Reshaping a minibinder against a bacterial toxin-antitoxin protein

The target, a cytotoxic translational repressor of a toxin-antitoxin stability system: MTARVLLDLNLPAFQDDLLALEVTQIRLILKTLRKVRALDWAAVYRDPGLKWEQIKGEPGLFTIRLSRACRALVVREGDAMRFVAVHADHDQTYGRK

The starting minibinder, 76 residues long: SAEEALRRLVEVIRRVAENPELFEELLEEMKRLFREAAREMSEREIRQRLAVAAFKSGSEEFAEAVARFFESLARR

Structure prediction before any mutation:
Amino acid sequence: MTARVLLDLNLPAFQDDLLALEVTQIRLILKTLRKVRALDWAAVYRDPGLKWEQIKGEPGLFTIRLSRACRALVVREGDAMRFVAVHADHDQTYGRK
Amino acid sequence: SAEEALRRLVEVIRRVAENPELFEELLEEMKRLFREAAREMSEREIRQRLAVAAFKSGSEEFAEAVARFFESLARR
């Protein structure tokens, strides 16, 4: 059993990103964060819904899917998943424009 | 300043995103701006700022240009 994921949400830029989203998006993100906090790292890597992927050309930097419309940019630092940015794709939200 | 160099770097990468054939022509300018920003910011921070910009842009073309630039930096 690999180490459990610790969430690092302390970066102010990430906090600003998150708090600028619509409340309905924030609720979906929190649901996913609850899920991720209960996983170990092996489970994160294999979860098809989280879509854990490395950024091309940048080892150590990954994207993770937090909802249908929202993805986050993260770094793994030890056992911590450090959130760097979060973005909602406006073209994929349910008719919101 | 490093912030100005980074802004200019993003602008040059955007030009490559709009016309990918310019990549080789503009590569040395992109590297120069990267080195200028690196005088005051760590290289890791600069790459992270570029990755954030690509991530937020919603442009696959811009993200690809950033990835190409990262790959060129990783050479050697």
């Amino acid at each position: 059993m690999t180490a459990r994921v610790l969430l690092d949400l302390n970066l102010p830029a990430f906090q600003d990103d998150l708090l600028a989203l619509e409340v309905t998006q924030i609720r979906l993100i929190l649901k996913t964060l609850r899920k991720v906090r209960a996983l170990d790292w092996a489970a994160v890597y294999r979860d098809p819904g989280l879509k854990w992927e490395q950024i091309k050309g940048e080892p150590g930097l990954f994207t993770i899917r937090l909802s249908r419309a929202c993805r986050a940019l993260v770094v793994r630092e030890g056992d911590a998943m450090r959130f760097v940015a979060v973005h909602a794709d406006h073209d994929q939200t349910y008719g919101r424009k | 300043s490093a912030e100005e160099a980074l802004r200019r770097l993003v602008e040059v990468i955007r030009r490559v995103a709009e016309n990918p054939e310019l990549f080789e022509e503009l590569l040395e300018e992109m590297k120069r701006l990267f080195r200028e920003a690196a005088r005051e910011m760590s290289e890791r921070e600069i790459r992270q700022r570029l990755a954030v910009a690509a991530f937020k842009s919603g442009s696959e073309e811009f993200a690809e240009a950033v990835a190409r630039f990262f790959e060129s930096l990783a050479r050697r």

The site was a patch of target strands carrying L61, T63, R71, A72, L73 and A85 through H87, bordered by the I55 to E58 loop and by acidic D17 and E77. The binder faced it with its third and fourth helices, which ran along the strands and the loop respectively. All structures and outcomes here were computed, not measured. Each round mutated the incumbent, the best design so far, and was compared with it.

Round 1 paired F55H with A67E, and the predicted binding outlook was negative. Binder F55 had lain across target T63, R71, A72, L73 and A85 through H87, while binder A67 had rested against target K56. The variant could not be placed with confidence. Histidine is more polar than phenylalanine and may have suited that largely nonpolar patch poorly, though the glutamate could also have been responsible.

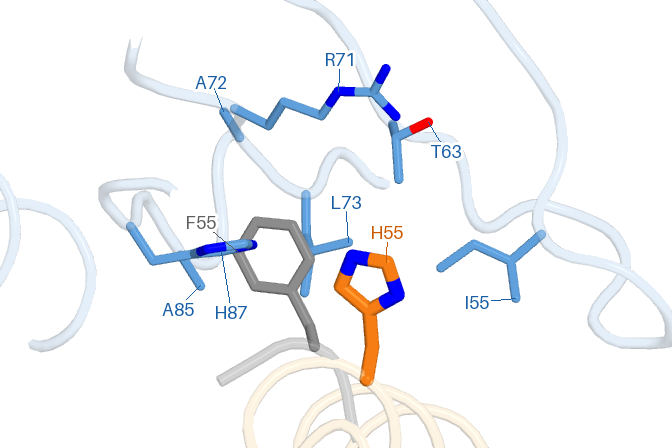
F55H near target T63, R71, L73, A85 and H87, with the old side chain gray, the new one orange and target residues blue. Dashes in these pictures mark polar contacts in a single prediction; the text counts only contacts that most of the models share.

In round 2, the R47M and K56R variant was predicted to be a weaker binder than the incumbent. Binder R47 had lain against target E58 and formed a salt bridge with it, and binder K56 had bridged to target D17. No reliable complex emerged. Methionine cannot make an ion pair, whereas arginine keeps lysine's charge, so I suspected R47M more, without being able to separate them.

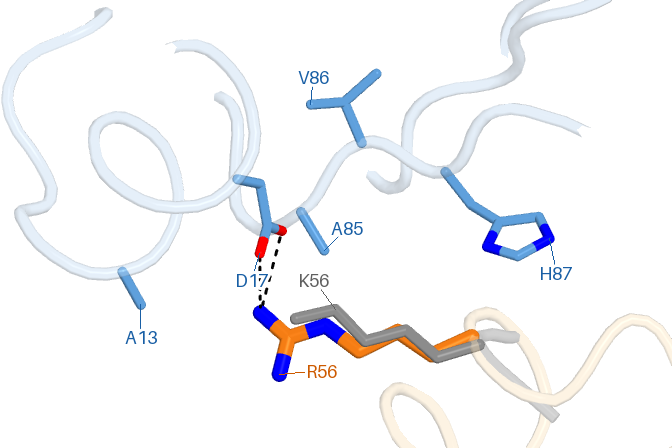
K56R near target A13, D17 and A85 through H87.

Round 3 tried V52E with E71D, and the predicted call was reduced binding. Binder V52 had sat on target L73, and binder E71 had only grazed target G57. The variant's position was uncertain. A carboxylate beside a leucine would be costly to strip of water, which seemed a likelier problem than shortening a peripheral acid.

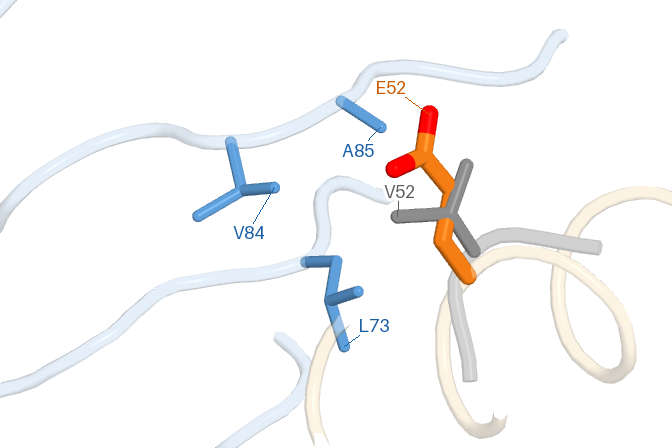
V52E near target L73, V84 and A85.

Round 4 brought R44F and A67I, which were expected to weaken binding. Binder R44 had formed a salt bridge with target E77, something phenylalanine cannot do, and isoleucine added bulk where binder A67 had met target K56. With no trustworthy pose, either lost charge pairing or crowding remained plausible.

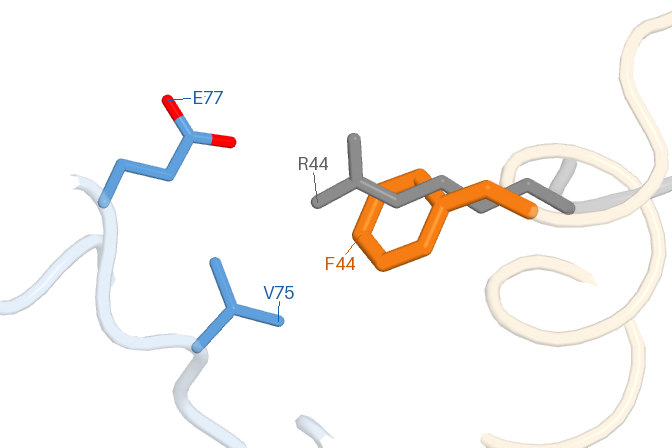
R44F near target V75 and E77.

The round 5 variant, Q48P with F55L, looked like a far worse binder than the incumbent in the predictions. Binder Q48 had brushed target V75 and V84, and F55 had covered the strands. The model found no convincing placement. Proline lacks the amide hydrogen a helix needs and may have distorted the third helix, but this round alone could not apportion blame.

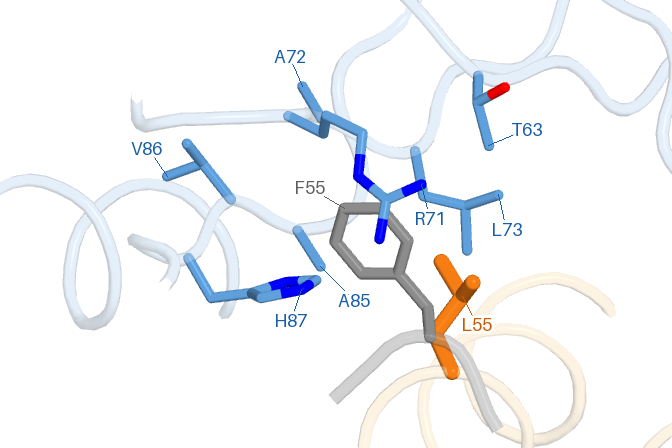
F55L near target T63, R71, L73, A85 and H87.

Round 6 combined F55L with F62M, and the predicted outlook was positive. Binder L55 kept the ring's contacts with target R71, A72 and A85 through H87 but gave up T63 and L73. Binder A51 now settled on target L73, and binder F70 reached target I55. Neither residue at binder position 62 touched the target consistently. The smaller leucine may have let its neighbors seat more closely, although M62 could have acted within the binder. Both mutations were carried forward, and proline became the likelier culprit in round 5.

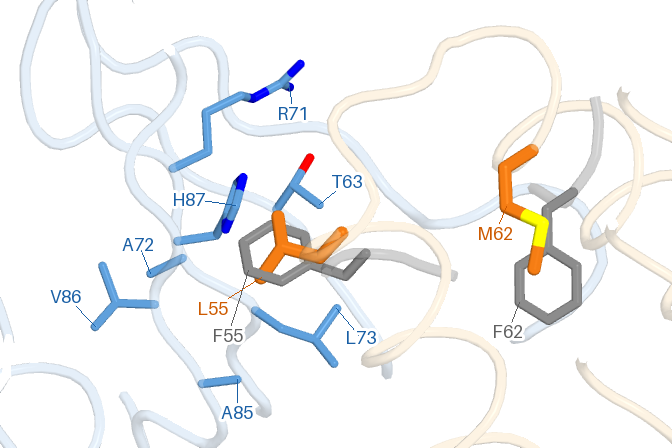
F55L and F62M, with target T63, R71, L73, A85 and H87.

In round 7, the V52T variant was a stronger predicted binder than the incumbent and replaced it. Binder V52, by now resting on target A85, gave way to a threonine that only skimmed L73, V84 and A85. The salt bridge from binder R44 to target E77, absent from the incumbent's model, returned. Threonine keeps valine's branched shape while swapping a methyl for a hydroxyl, which may suit a partly exposed position. Its own light contacts did not explain the gain.

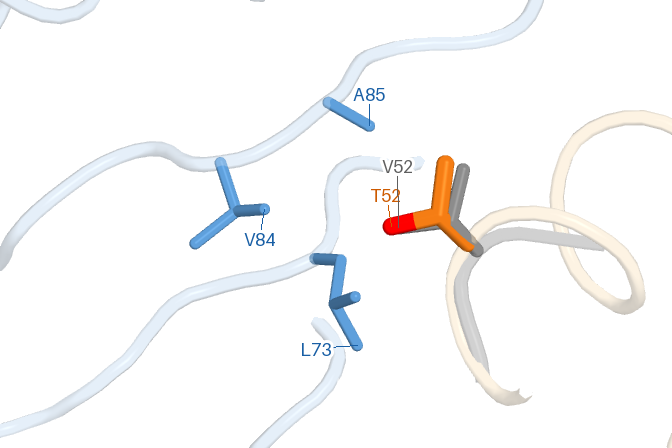
V52T near target L73, V84 and A85.

For R44E with A51R in round 8, the predicted call was sharply reduced binding. The first put an acid opposite target E77, where arginine had made a salt bridge. The second put a long, charged side chain where alanine had fitted against target L73. No dependable pose resulted, and either repulsion or crowding could have accounted for it.

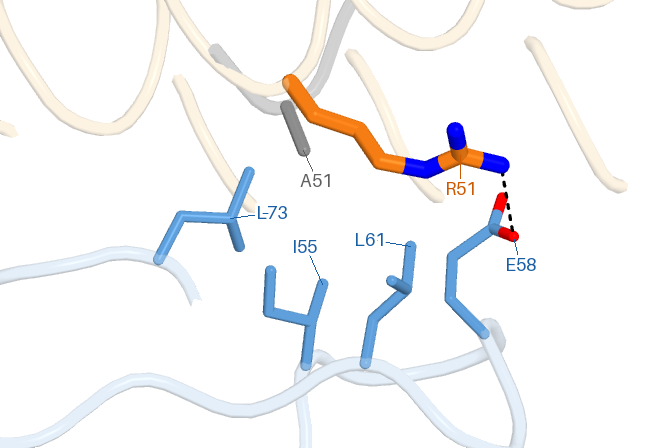
A51R near target I55, E58, L61 and L73.

Round 9 tested A51V alone, which was expected to weaken binding greatly. The snug contact of binder A51 with target L73 gave way to a complex that could not be modelled with confidence. Since valine is also hydrophobic, I inferred that size or shape was the trouble: the helix seemed to pass too close to the strands to accept a branched side chain.

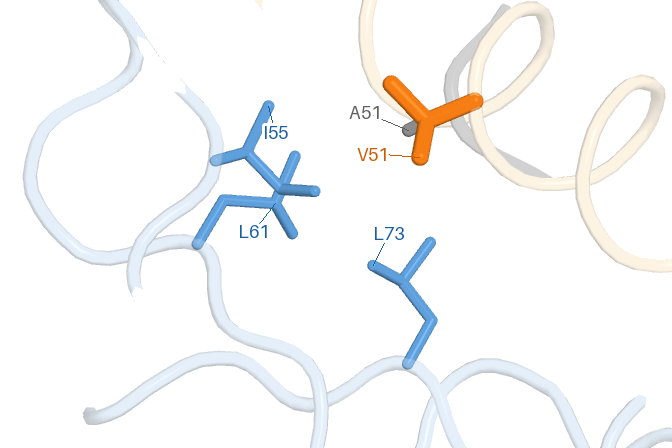
A51V near target I55, L61 and L73.

In round 10, L55V looked like a far worse binder in the modelling. Valine touched target L73 but lost leucine's hold on R71, A72 and A85 through H87, and the bridge from binder R44 to target E77 disappeared. Binder Q48 gained target L61, and binder K56 gained a backbone hydrogen bond to target H87, evidently without compensating. Valine was probably too short to fill the space leucine had occupied.

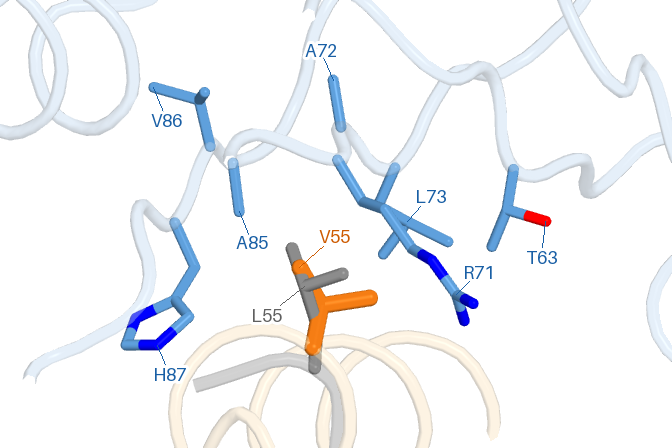
L55V near target R71, A72, L73 and A85 through H87.

Round 11 tried A51E, and the predicted outlook was strongly negative. Alanine's contact with target L73 was replaced by no credible arrangement at all. Glutamate brought both bulk and charge to a tight nonpolar spot, with target E58 nearby. Given the valine result, bulk alone might have been enough.

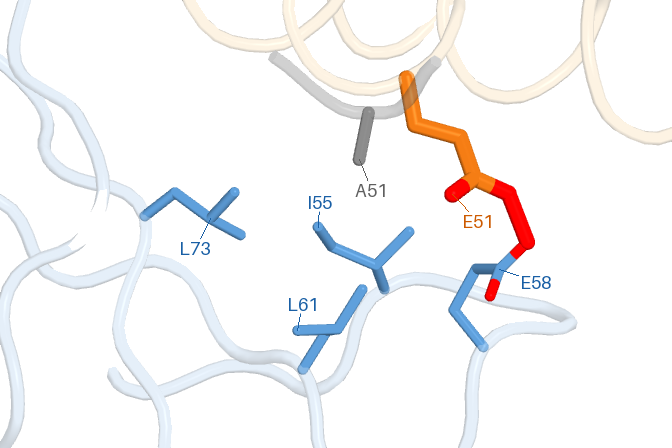
A51E near target I55, E58, L61 and L73.

In round 12, the reversion L55F was predicted to be a weaker binder than the incumbent. The ring kept leucine's partners and recovered target T63 and L73, and binder A67 again pressed on target K56. However, binder A51 lost target L73 and binder F70 lost target I55. This isolated the advantage of leucine, and suggested that phenylalanine made its broader contact at its neighbors' expense.

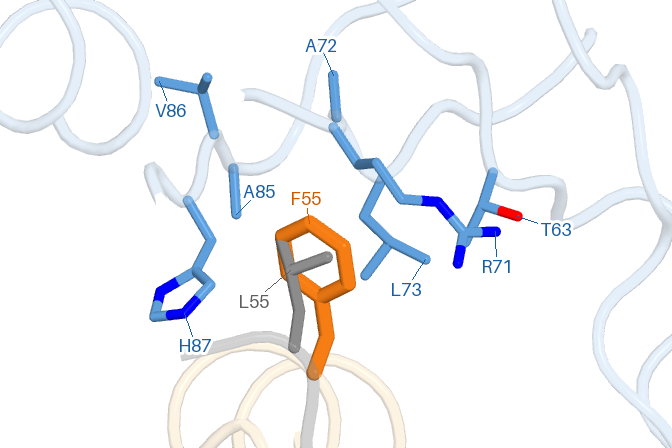
L55F near target T63, R71, L73, A85 and H87.

Round 13 introduced A63I and A67G, and the predicted call was enhanced binding. Binder position 63, previously without a consistent partner, now lightly touched target I55 and R71. Binder A67 had grazed target K56, and glycine grazed both K56 and G57. Salt bridges appeared from binder E60 to target R71 and from binder E64 to target K56, along with a backbone hydrogen bond between binder K56 and target H87. Perhaps losing the methyl let the fourth helix approach the loop while isoleucine filled a gap, which would fit the poorer showing of variants with larger residues at 67. Neither mutation was tested alone, and both were kept.

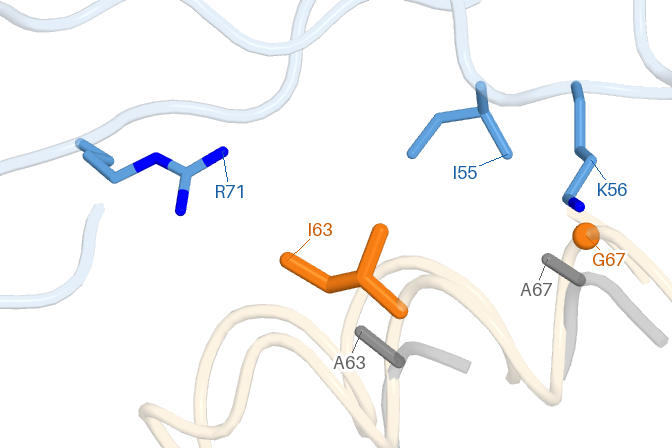
A67G and A63I near target I55, K56 and R71.

Round 14 paired L55D with F70V, which was expected to weaken binding severely. Binder L55 had covered the strands, and binder F70 had lain on target I55, G57 and E58. The variant had no reliable docking position. Aspartate is short and charged, and valine has much less surface than phenylalanine, so both hydrophobic anchors were probably compromised together.

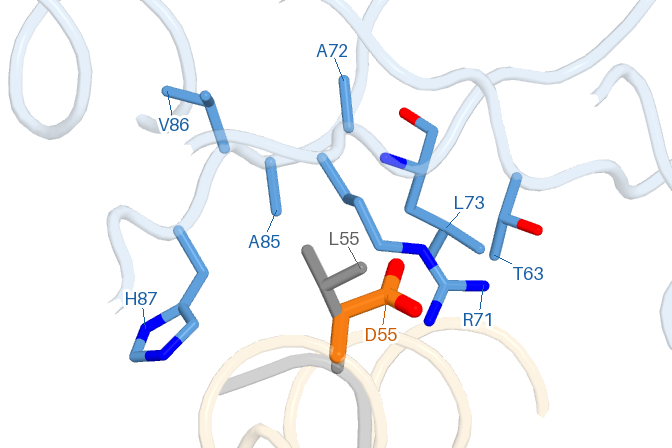
L55D near target R71, L73, A85 and H87, with the variant laid onto the earlier design's pose.

In round 15, Q48L looked like a better binder in the predictions and became the incumbent. Binder Q48 had made only glancing contact with target L73, V75 and V84, whereas leucine packed against target L61. Replacing a polar amide with a hydrocarbon that favors helices plausibly extended the hydrophobic seam along the strands.

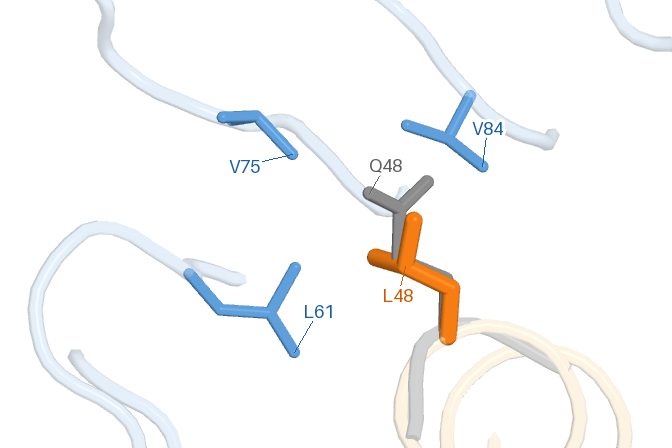
Q48L near target L61, V75 and V84.

Round 16 tested F70M, and the predicted outlook was strongly negative. Phenylalanine had lain firmly on target I55, G57 and E58, while methionine only brushed the loop from I55 to E58. Glycine leaves the target's backbone exposed, and a flat, rigid ring probably covered it better than a flexible chain could.

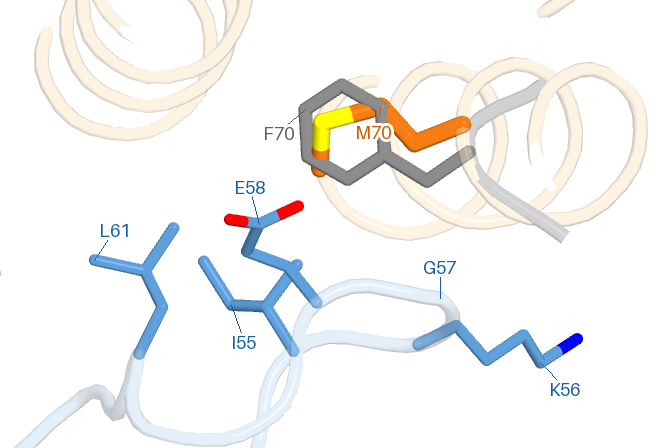
F70M near target I55 through E58 and L61.

In round 17, the T52S and E60Y variant was a weaker predicted binder than the incumbent. Serine kept threonine's faint contacts with target L73, V84 and A85. Tyrosine lost the salt bridge that binder E60 had made with target R71 and found no stable partner. That was the more visible explanation, although threonine's methyl might also have mattered.

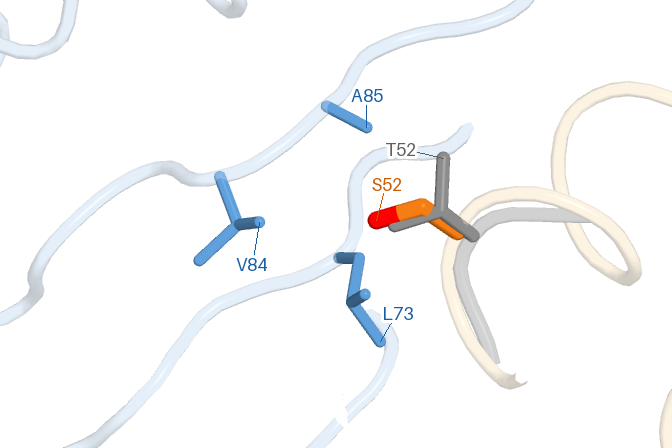
T52S near target L73, V84 and A85.

For A51F in round 18, the predicted call was greatly reduced binding. The binder adopted a different pose, with F51 against target L18, I26, L30 and L33 where alanine had met L73. I took this to mean that the ring did not fit the original interface, in keeping with the other enlargements at 51.

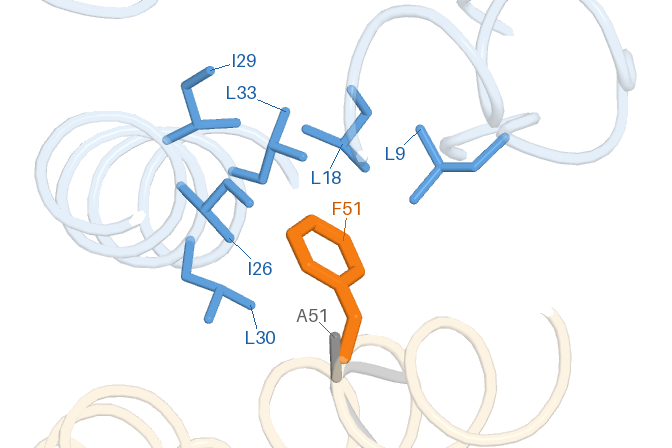
A51F with target L18, I26, L30 and L33, and the old binder laid onto the new pose.

The best design overall came from round 15 and carried Q48L, V52T, F55L, F62M, A63I and A67G. It was predicted to bind far better than the start, with a confidently modelled interface.

Its sequence: SAEEALRRLVEVIRRVAENPELFEELLEEMKRLFREAAREMSEREIRLRLATAALKSGSEEMIEAVGRFFESLARR

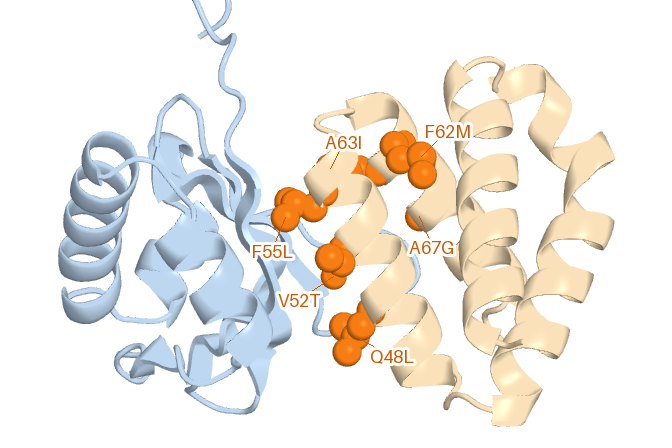
The final complex, with the target pale blue, the binder pale orange and side chains that differ from the start as orange spheres.

For this target, the predictions favored a closely fitted hydrophobic center. That meant leucine at binder 55 against target R71, A72 and A85 through H87, alanine at 51 against L73, leucine at 48 against L61, and phenylalanine at 70 over the I55 to E58 loop. Threonine was preferred to valine at 52, and isoleucine at 63 with glycine at 67 was favored as a pair. Around this center, the best model matched charges: binder R44, R47 and K56 with target E77, E58 and D17, and binder E60 and E64 with target R71 and K56, though none of these pairs was tested in isolation. The predictions argued most clearly against anything larger than alanine at 51, valine or phenylalanine in place of leucine at 55, and losing the ring at 70. On the weaker evidence of paired mutations, they also disfavored proline in the third helix, charges on the nonpolar patch, and removing the surrounding salt bridges.